Client: The target is the ribosomal silencing factor RsfS from Clostridia: MESNQNLAEEIGRLIDSKKGDDIVILDLRGISSVADYFVIASGNSDRQVVAIADHVEDELAKHGIYSKYKDGMKTGRWVVIDYHDILVHIFHKEERDYYNLERLWNDAKKIVLTVDSKGSIHYN

My starting nanobody is: QVQLVESGGGLVQVGGSLRLSCVVSGSTFPLAEIGWYRQAPGKRREMVADILLPGITYYAGSVKGRFTISRDNAKKTSYLQMNNVKPEDTGVYYCRLVDGGQYWGQGTQVTVSS

Folding the sequences together gives this model.
Amino acid sequence: MESNQNLAEEIGRLIDSKKGDDIVILDLRGISSVADYFVIASGNSDRQVVAIADHVEDELAKHGIYSKYKDGMKTGRWVVIDYHDILVHIFHKEERDYYNLERLWNDAKKIVLTVDSKGSIHYN
Amino acid sequence: QVQLVESGGGLVQVGGSLRLSCVVSGSTFPLAEIGWYRQAPGKRREMVADILLPGITYYAGSVKGRFTISRDNAKKTSYLQMNNVKPEDTGVYYCRLVDGGQYWGQGTQVTVSS
Repeated sequence: MESNQNLAEEIGRLIDSKKGDDIVILDLRGISSVADYFVIASGNSDRQVVAIADHVEDELAKHGIYSKYKDGMKTGRWVVIDYHDILVHIFHKEERDYYNLERLWNDAKKIVLTVDSKGSIHYN
Repeated sequence: QVQLVESGGGLVQVGGSLRLSCVVSGSTFPLAEIGWYRQAPGKRREMVADILLPGITYYAGSVKGRFTISRDNAKKTSYLQMNNVKPEDTGVYYCRLVDGGQYWGQGTQVTVSS
């Protein structure tokens, strides 16, 4: 398992710890020219979306991992965090359904990520 | 059928400017990822510039600061503005779309002369 995939999974775990929903990793290698992975998740409110994004950034910063670019924090409708080879997409659930990124990058291998009560990752 | 048609290629002097266009037909909205690649004789096709939904742009280091990618979603068109061109920019420029599938144009030749 490559180090970028491990980071994408850790991001998924961080999102889950803040009660993010429908956590999906798209493997874009060979499809996107600029990203290896998308991590896509939903929040139930604008404030939860922002809280999830802050949590991801705060925890990764503790390990010296910093985003290159971030957008969407003011509205909390669609937050994008660019970690170079990984793009994190945290949507309000209404915006998630509208843009449907999984359909737009349909050729990507889709990994539905489930985190149990012990913090262990399960793949569907 | 999704089709991509590049235009705007041609001969340009070193230091000059050229604007390439890629018109997409048969696609759904919104365009997920559209980009420009180039291939010089004897070399691999390389990414030059790319733009993703929601509008994040990426550039190869060799063109950063000189080239600008943009798109017009109403016209389903991507543009590559090439400024201060160099001999190394010579090649066939291809448009690539990711939008439910992966699609390429036929390419347009850019030749930089002194």

Where do they meet?

Consultant: The site spans target strands carrying Tyr69, Trp78 and Val80, loops carrying Ile31 to Val34 and Trp105 to Asp107, and helical Leu104. The nanobody uses all three CDR loops and its framework Tyr37. Numbering is sequential along each chain, with no antibody scheme. Every structure and binding outcome here comes from a predictive model, not from measurement.

Client: Take the start as the current lead, with all mutations in the nanobody. What about Tyr58Asp, in CDR2, where tyrosine rests against target Val34?

Consultant: It is expected to make little difference, so the lead stays. Aspartate only grazes target Ser33 and Val34. Contacts lost in CDR1 may be offset by binder Leu31 reaching target Trp78 and Tyr99.

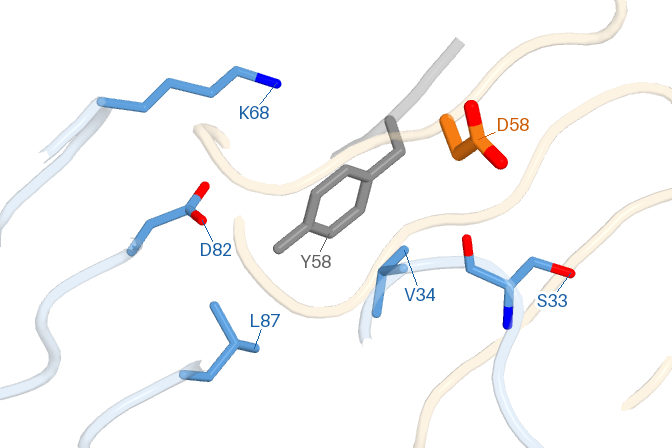
Tyr58Asp near target Ser33 and Val34, with the old side chain gray, the new one orange and target residues blue. Each close-up shows one of several predicted models, with close polar atoms joined by dashes; the text follows the consensus of the predictions, so the two can differ.

Client: And Asp50Lys/Tyr58Pro/Gly101Ala? Asp50 hydrogen-bonds to target Ser33, both it and Tyr58 touch target Val34, and Gly101 brushes target Asp107.

Consultant: This mutant is expected to hurt badly, and no reliable complex emerges. Charge reversal or a proline-distorted backbone could be responsible.

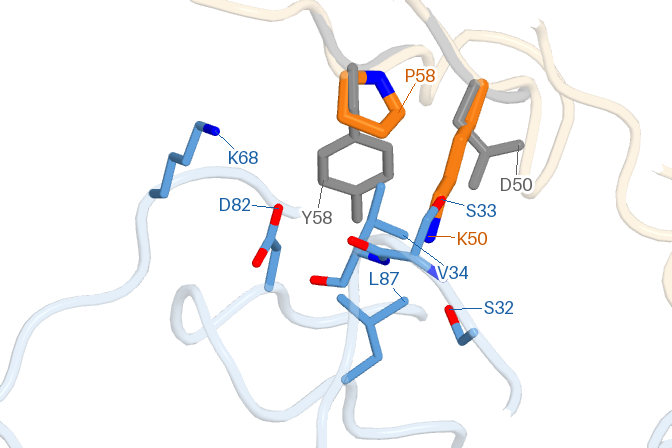
Asp50Lys/Tyr58Pro laid onto the earlier pose, near target Ser33, Val34 and Asp82.

Client: In Leu53Gly/Val98Ile/Asp99Asn, the old residues lie against target Trp78 and Tyr99, cover target Trp105 and skim target Leu104, respectively. How does it fare?

Consultant: Expect it to hurt greatly. The model cannot place it confidently. Stripping leucine from aromatic neighbors is a plausible cause, though not an isolated one.

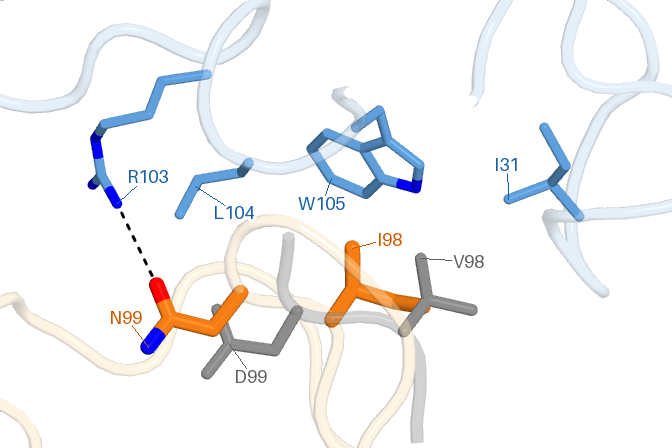
Val98Ile/Asp99Asn beside target Ile31, Leu104 and Trp105.

Client: Thr28Ser/Leu53Asp/Tyr58Phe changes Leu53 and Tyr58 again, plus a CDR1 threonine just reaching target Arg103.

Consultant: That is expected to hurt severely, and its placement is uncertain. A charge among aromatic rings may be costly, but the other mutations could contribute.

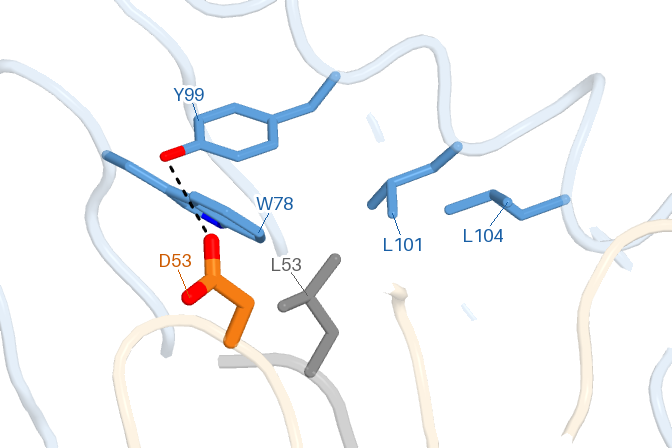
Leu53Asp near target Trp78, Tyr99 and Leu101.

Client: What if Leu53Phe alone replaces that leucine beside target Trp78 and Tyr99?

Consultant: It is expected to hurt, though less dramatically. With no trustworthy pose, I can only infer that this spot needs leucine's shape as well as its hydrophobicity.

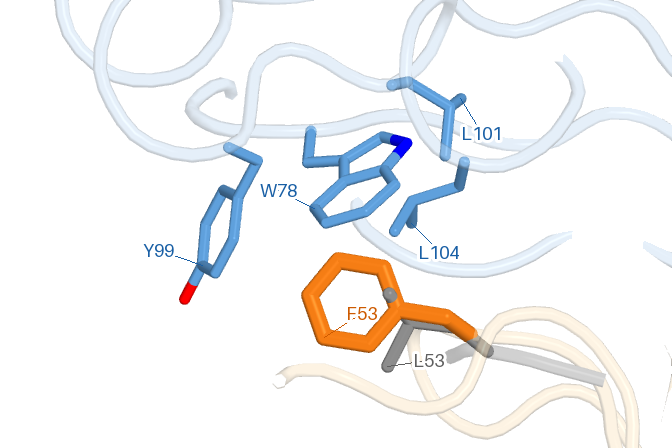
Leu53Phe near target Trp78, Tyr99 and Leu101.

Client: Next door in CDR2, Leu52 contacts target Val34. What does Leu52Ile do?

Consultant: It is expected to help, and becomes the current lead. Isoleucine keeps target Val34 and adds Phe38, Leu87 and Trp105, while binder Leu53 trades target Tyr99 for Trp105. Branching nearer the backbone seems to fit this hydrophobic hollow better at the same size.

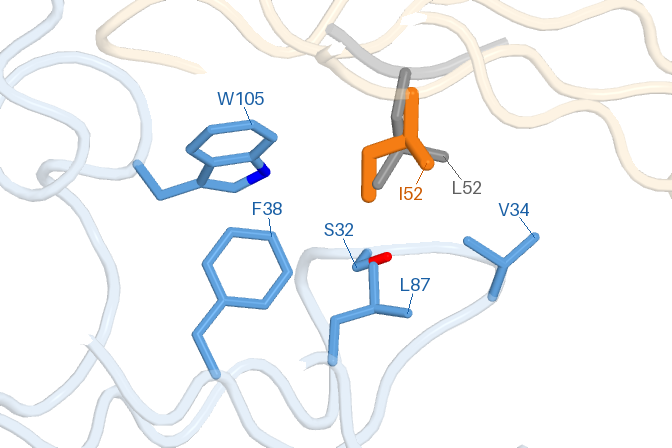
Leu52Ile among target Val34, Phe38, Leu87 and Trp105.

Client: On that lead, Ala32Gly removes a CDR1 methyl nestled against target Leu104 and Trp105. Does it matter?

Consultant: The expected effect is neutral, and alanine stays. Glycine hardly reaches either residue, and binder Gln102 loses its hydrogen bond to target Asp107. The contacts don't explain the tolerance.

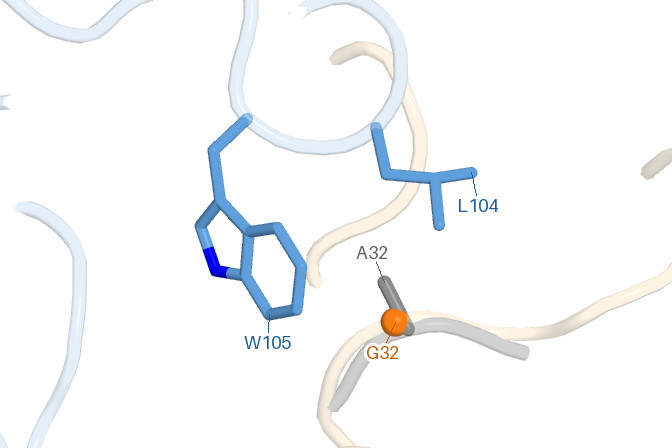
Ala32Gly beside target Leu104 and Trp105.

Client: Consider Thr28Val/Pro30Gly/Ile56Leu. Thr28 skims target Arg103 and Leu104, Pro30 leans on target Tyr99, and Ile56 covers target Tyr69, Val80 and Leu87.

Consultant: Together they are expected to hurt a great deal. No dependable pose results; exchanging rigid proline for glycine might loosen CDR1.

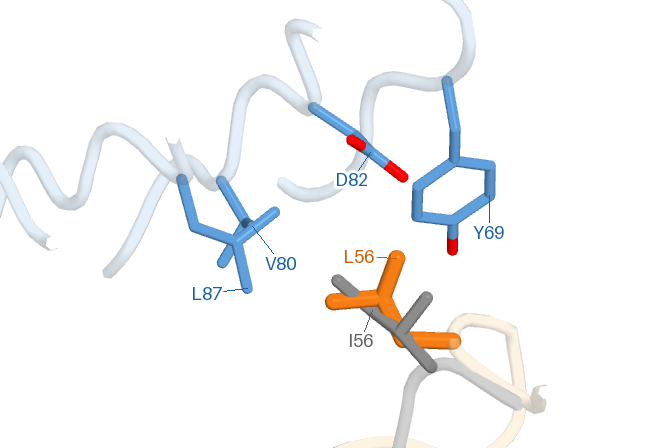
Ile56Leu near target Tyr69, Val80, Asp82 and Leu87.

Client: Pro30Gly/Leu53Val/Ile56Leu repeats two of those and shortens Leu53, now against target Trp78 and Trp105.

Consultant: It too is expected to hurt heavily, with no settled binding mode. The shared mutations are suspects, but valine may also fall short of the tryptophans.

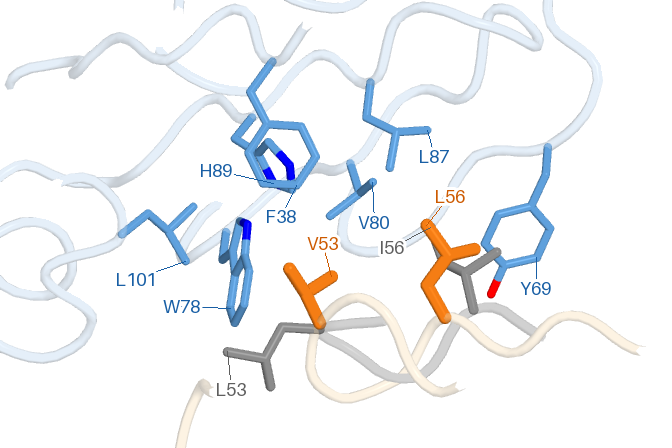
Leu53Val/Ile56Leu near target Tyr69, Trp78, Val80 and Leu87.

Client: How about Ile52Ala/Ile56Thr/Gly100Arg? The isoleucines hold their hydrophobic patches, and Gly100 in CDR3 makes a backbone-to-backbone hydrogen bond with target Leu104.

Consultant: The prediction is that it hurts sharply. Its pose is unreliable, but it plausibly sacrifices nonpolar packing while adding bulk where the backbones meet.

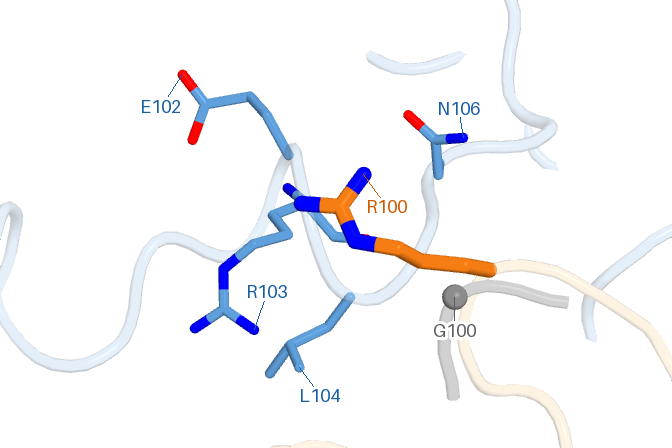
Gly100Arg laid onto the earlier pose, near target Arg103, Leu104 and Asn106.

Client: And Val98Pro by itself, where CDR3 presses on target Trp105?

Consultant: That single mutation is expected to hurt badly. No convincing complex forms in the model. Proline restricts the backbone and lacks an amide hydrogen, so it may misshape the loop.

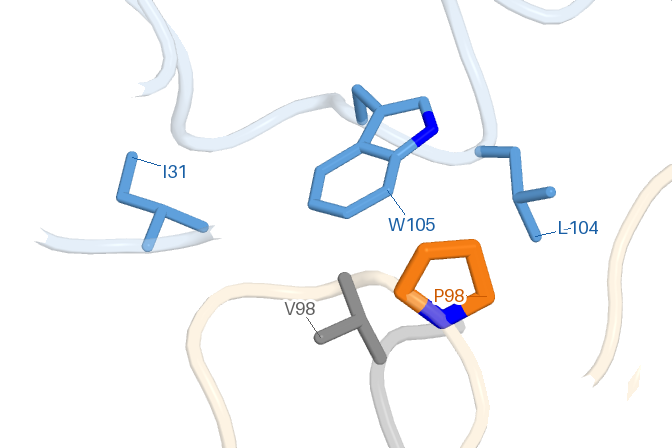
Val98Pro near target Ile31, Leu104 and Trp105.

Client: Take Pro54Tyr/Ile56Ala/Gln102Thr. Pro54 sits on target Trp78 and Val80, Ile56 on the neighboring patch, and Gln102 touches target Ile31 while hydrogen-bonding to Asp107.

Consultant: The set is expected to hurt considerably. Tyrosine spreads onto target Tyr69, Leu87 and His89, but alanine and threonine barely reach the target, and binder Ile52 loses target Phe38 and Leu87. One broad ring apparently cannot repay those losses.

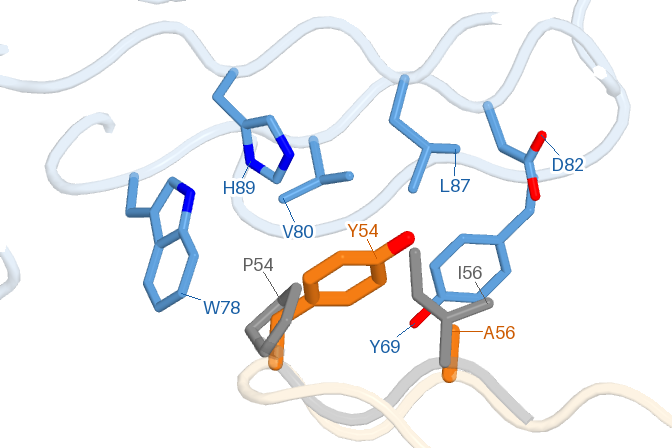
Pro54Tyr/Ile56Ala near target Tyr69, Trp78, Val80 and His89.

Client: Thr28Ser/Ile52Val/Gly101Arg alters the isoleucine in the hollow and two residues that graze the target, Thr28 at Arg103 and Leu104, Gly101 at Asp107.

Consultant: It is expected to hurt greatly. Serine and arginine remain marginal, while valine keeps only target Trp105. An underfilled hollow is the likeliest explanation, suggesting that branching needs sufficient length too.

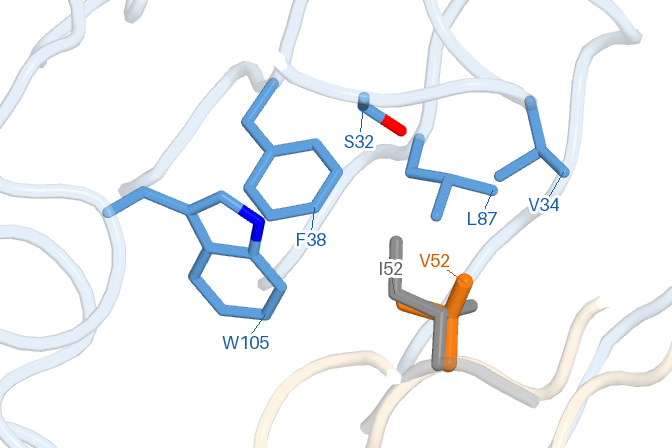
Ile52Val near target Val34, Phe38, Leu87 and Trp105.

Client: What of Ile56Leu/Asp99Gly/Gln102Arg? Ile56 covers target Tyr69, Val80 and Leu87, Asp99 skims target Leu104, and Gln102 meets target Ile31 and Asp107.

Consultant: This combination is expected to help, and all three carry forward into the current lead. Arginine keeps target Ile31, forms a salt bridge with Asp107 and hydrogen-bonds to the Gly30 backbone. Leucine adds target Asp82, glycine stays peripheral, and binder Phe29 settles onto target Arg103 and Leu104. Charge pairing is an appealing reason, but no mutation can be credited separately.

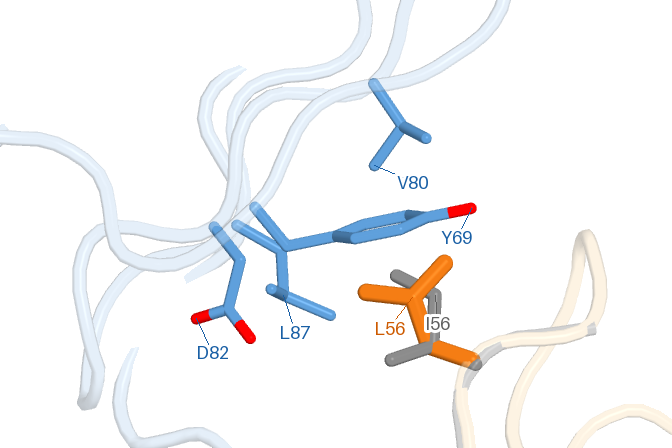
Ile56Leu near target Tyr69, Val80, Asp82 and Leu87.

Client: From there, Phe29Leu/Glu33Lys/Pro54Ser? Besides Phe29's new contacts, Glu33 hydrogen-bonds to target Ser32 and the Ser33 backbone, and Pro54 lies on target Trp78 and Val80.

Consultant: Expect this mutant to hurt severely. Its position on the target is unresolved. Lysine cannot accept hydrogen bonds as glutamate does, and the other mutations may weaken packing.

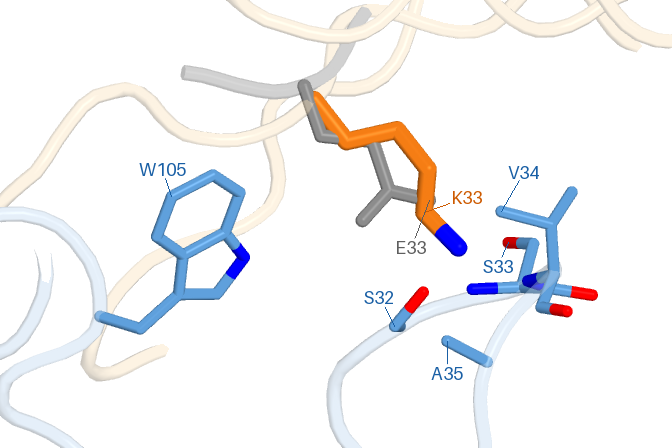
Glu33Lys laid onto the earlier pose, near target Ser32, Ser33 and Trp105.

Client: Gly100Phe puts a ring at the backbone link to target Leu104. What happens?

Consultant: It is expected to hurt a lot. The hydrogen bond survives and the ring meets target Arg103, but binder Pro30 loses target Leu104 and binder Leu56 loses target Val80. Bulk here may shift the whole nanobody.

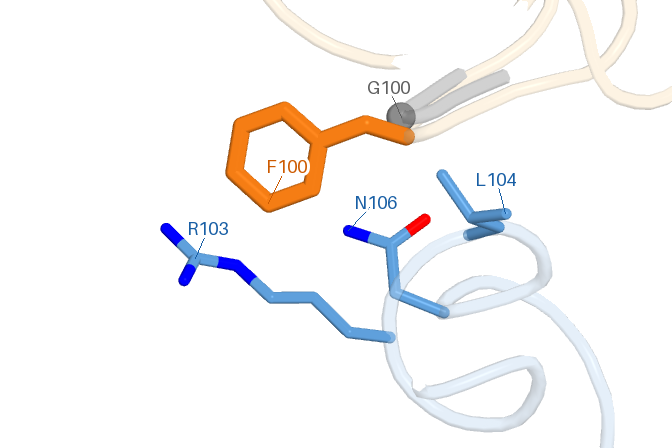
Gly100Phe beside target Arg103, Leu104 and Asn106.

Client: Tyr58 now touches target Val34 and hydrogen-bonds to Asp82. And Tyr58Phe alone?

Consultant: Removing that hydroxyl is expected to hurt badly. The ring contacts target Val34 and Leu87, but the hydrogen bond goes, as do binder Phe29's contacts. Polarity may matter here, which would fit aspartate being tolerated in the starting design.

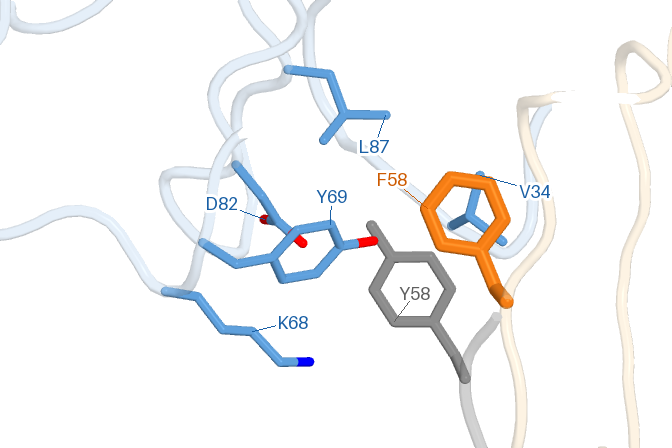
Tyr58Phe near target Val34, Asp82 and Leu87.

Client: Ala32Leu/Asp50Tyr/Tyr58Lys changes that tyrosine, the alanine against target Leu104 and Trp105, and the aspartate against target Val34.

Consultant: It is expected to hurt markedly, leaving no credible pose. Larger side chains at binder positions 32 and 50 may crowd the interface.

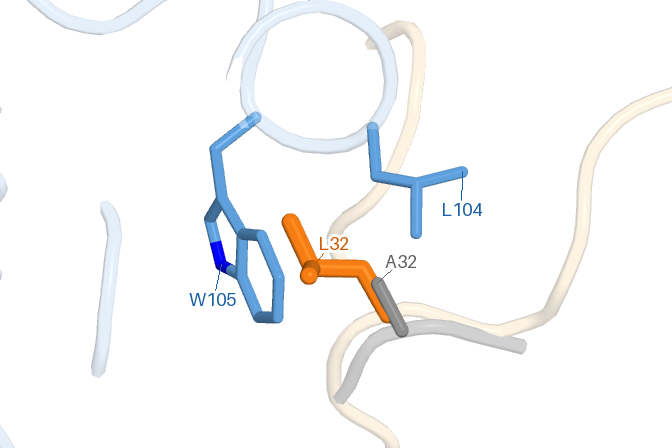
Ala32Leu laid onto the earlier pose, beside target Leu104 and Trp105.

Client: What about Pro30Gly alone, with the proline now resting on target Leu104?

Consultant: It is expected to hurt, less drastically. Glycine scarcely touches that leucine, and binder Phe29 loses it too. Proline probably supplies both surface and stiffness, which may partly explain the earlier mutants containing Pro30Gly.

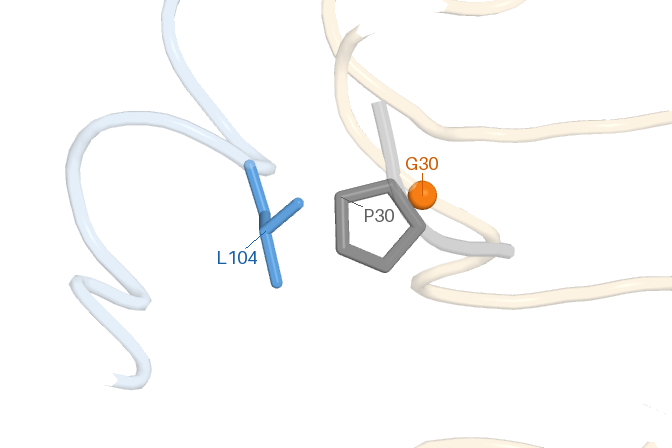
Pro30Gly beside target Leu104.

Client: Which design comes out best overall?

Consultant: Leu52Ile/Ile56Leu/Asp99Gly/Gln102Arg, predicted to be far better than the start, with a confidently modelled interface: QVQLVESGGGLVQVGGSLRLSCVVSGSTFPLAEIGWYRQAPGKRREMVADIILPGLTYYAGSVKGRFTISRDNAKKTSYLQMNNVKPEDTGVYYCRLVGGGRYWGQGTQVTVSS

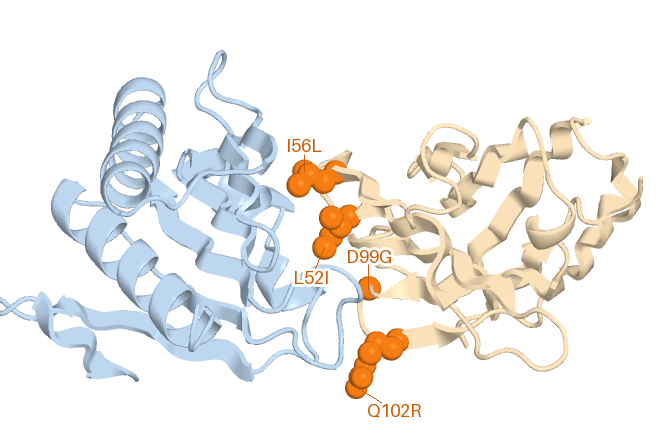
The whole final complex, target pale blue and binder pale orange, with side chains that differ from the start as orange spheres.

Client: So what does this target want from a binder?

Consultant: The predictions favor closely fitted hydrophobic side chains in CDR2. The clearest case is isoleucine at 52, against target Val34, Phe38, Leu87 and Trp105. Binder Leu53, Pro54 and Leu56 extend that surface across the target's Trp105, Trp78, Val80 and Tyr69, while binder Phe29, Pro30, Ala32 and Val98 cover the target's Leu104 and Trp105 region.

Around that core, they favor polar partners: binder Glu33, Tyr37 and Arg96 for the target's serine-bearing loop, Tyr58 for target Asp82, and Arg102 for target Asp107, although the arginine's benefit appears only in combination. Glycine suits binder position 100, where the backbones pair.

The single mutants argue against phenylalanine at binder positions 53, 58 or 100, proline at 98 and glycine at 30. Less directly, the combinations warn against shrinking 52, 53 or 56 and reversing the charge at 33 or 50.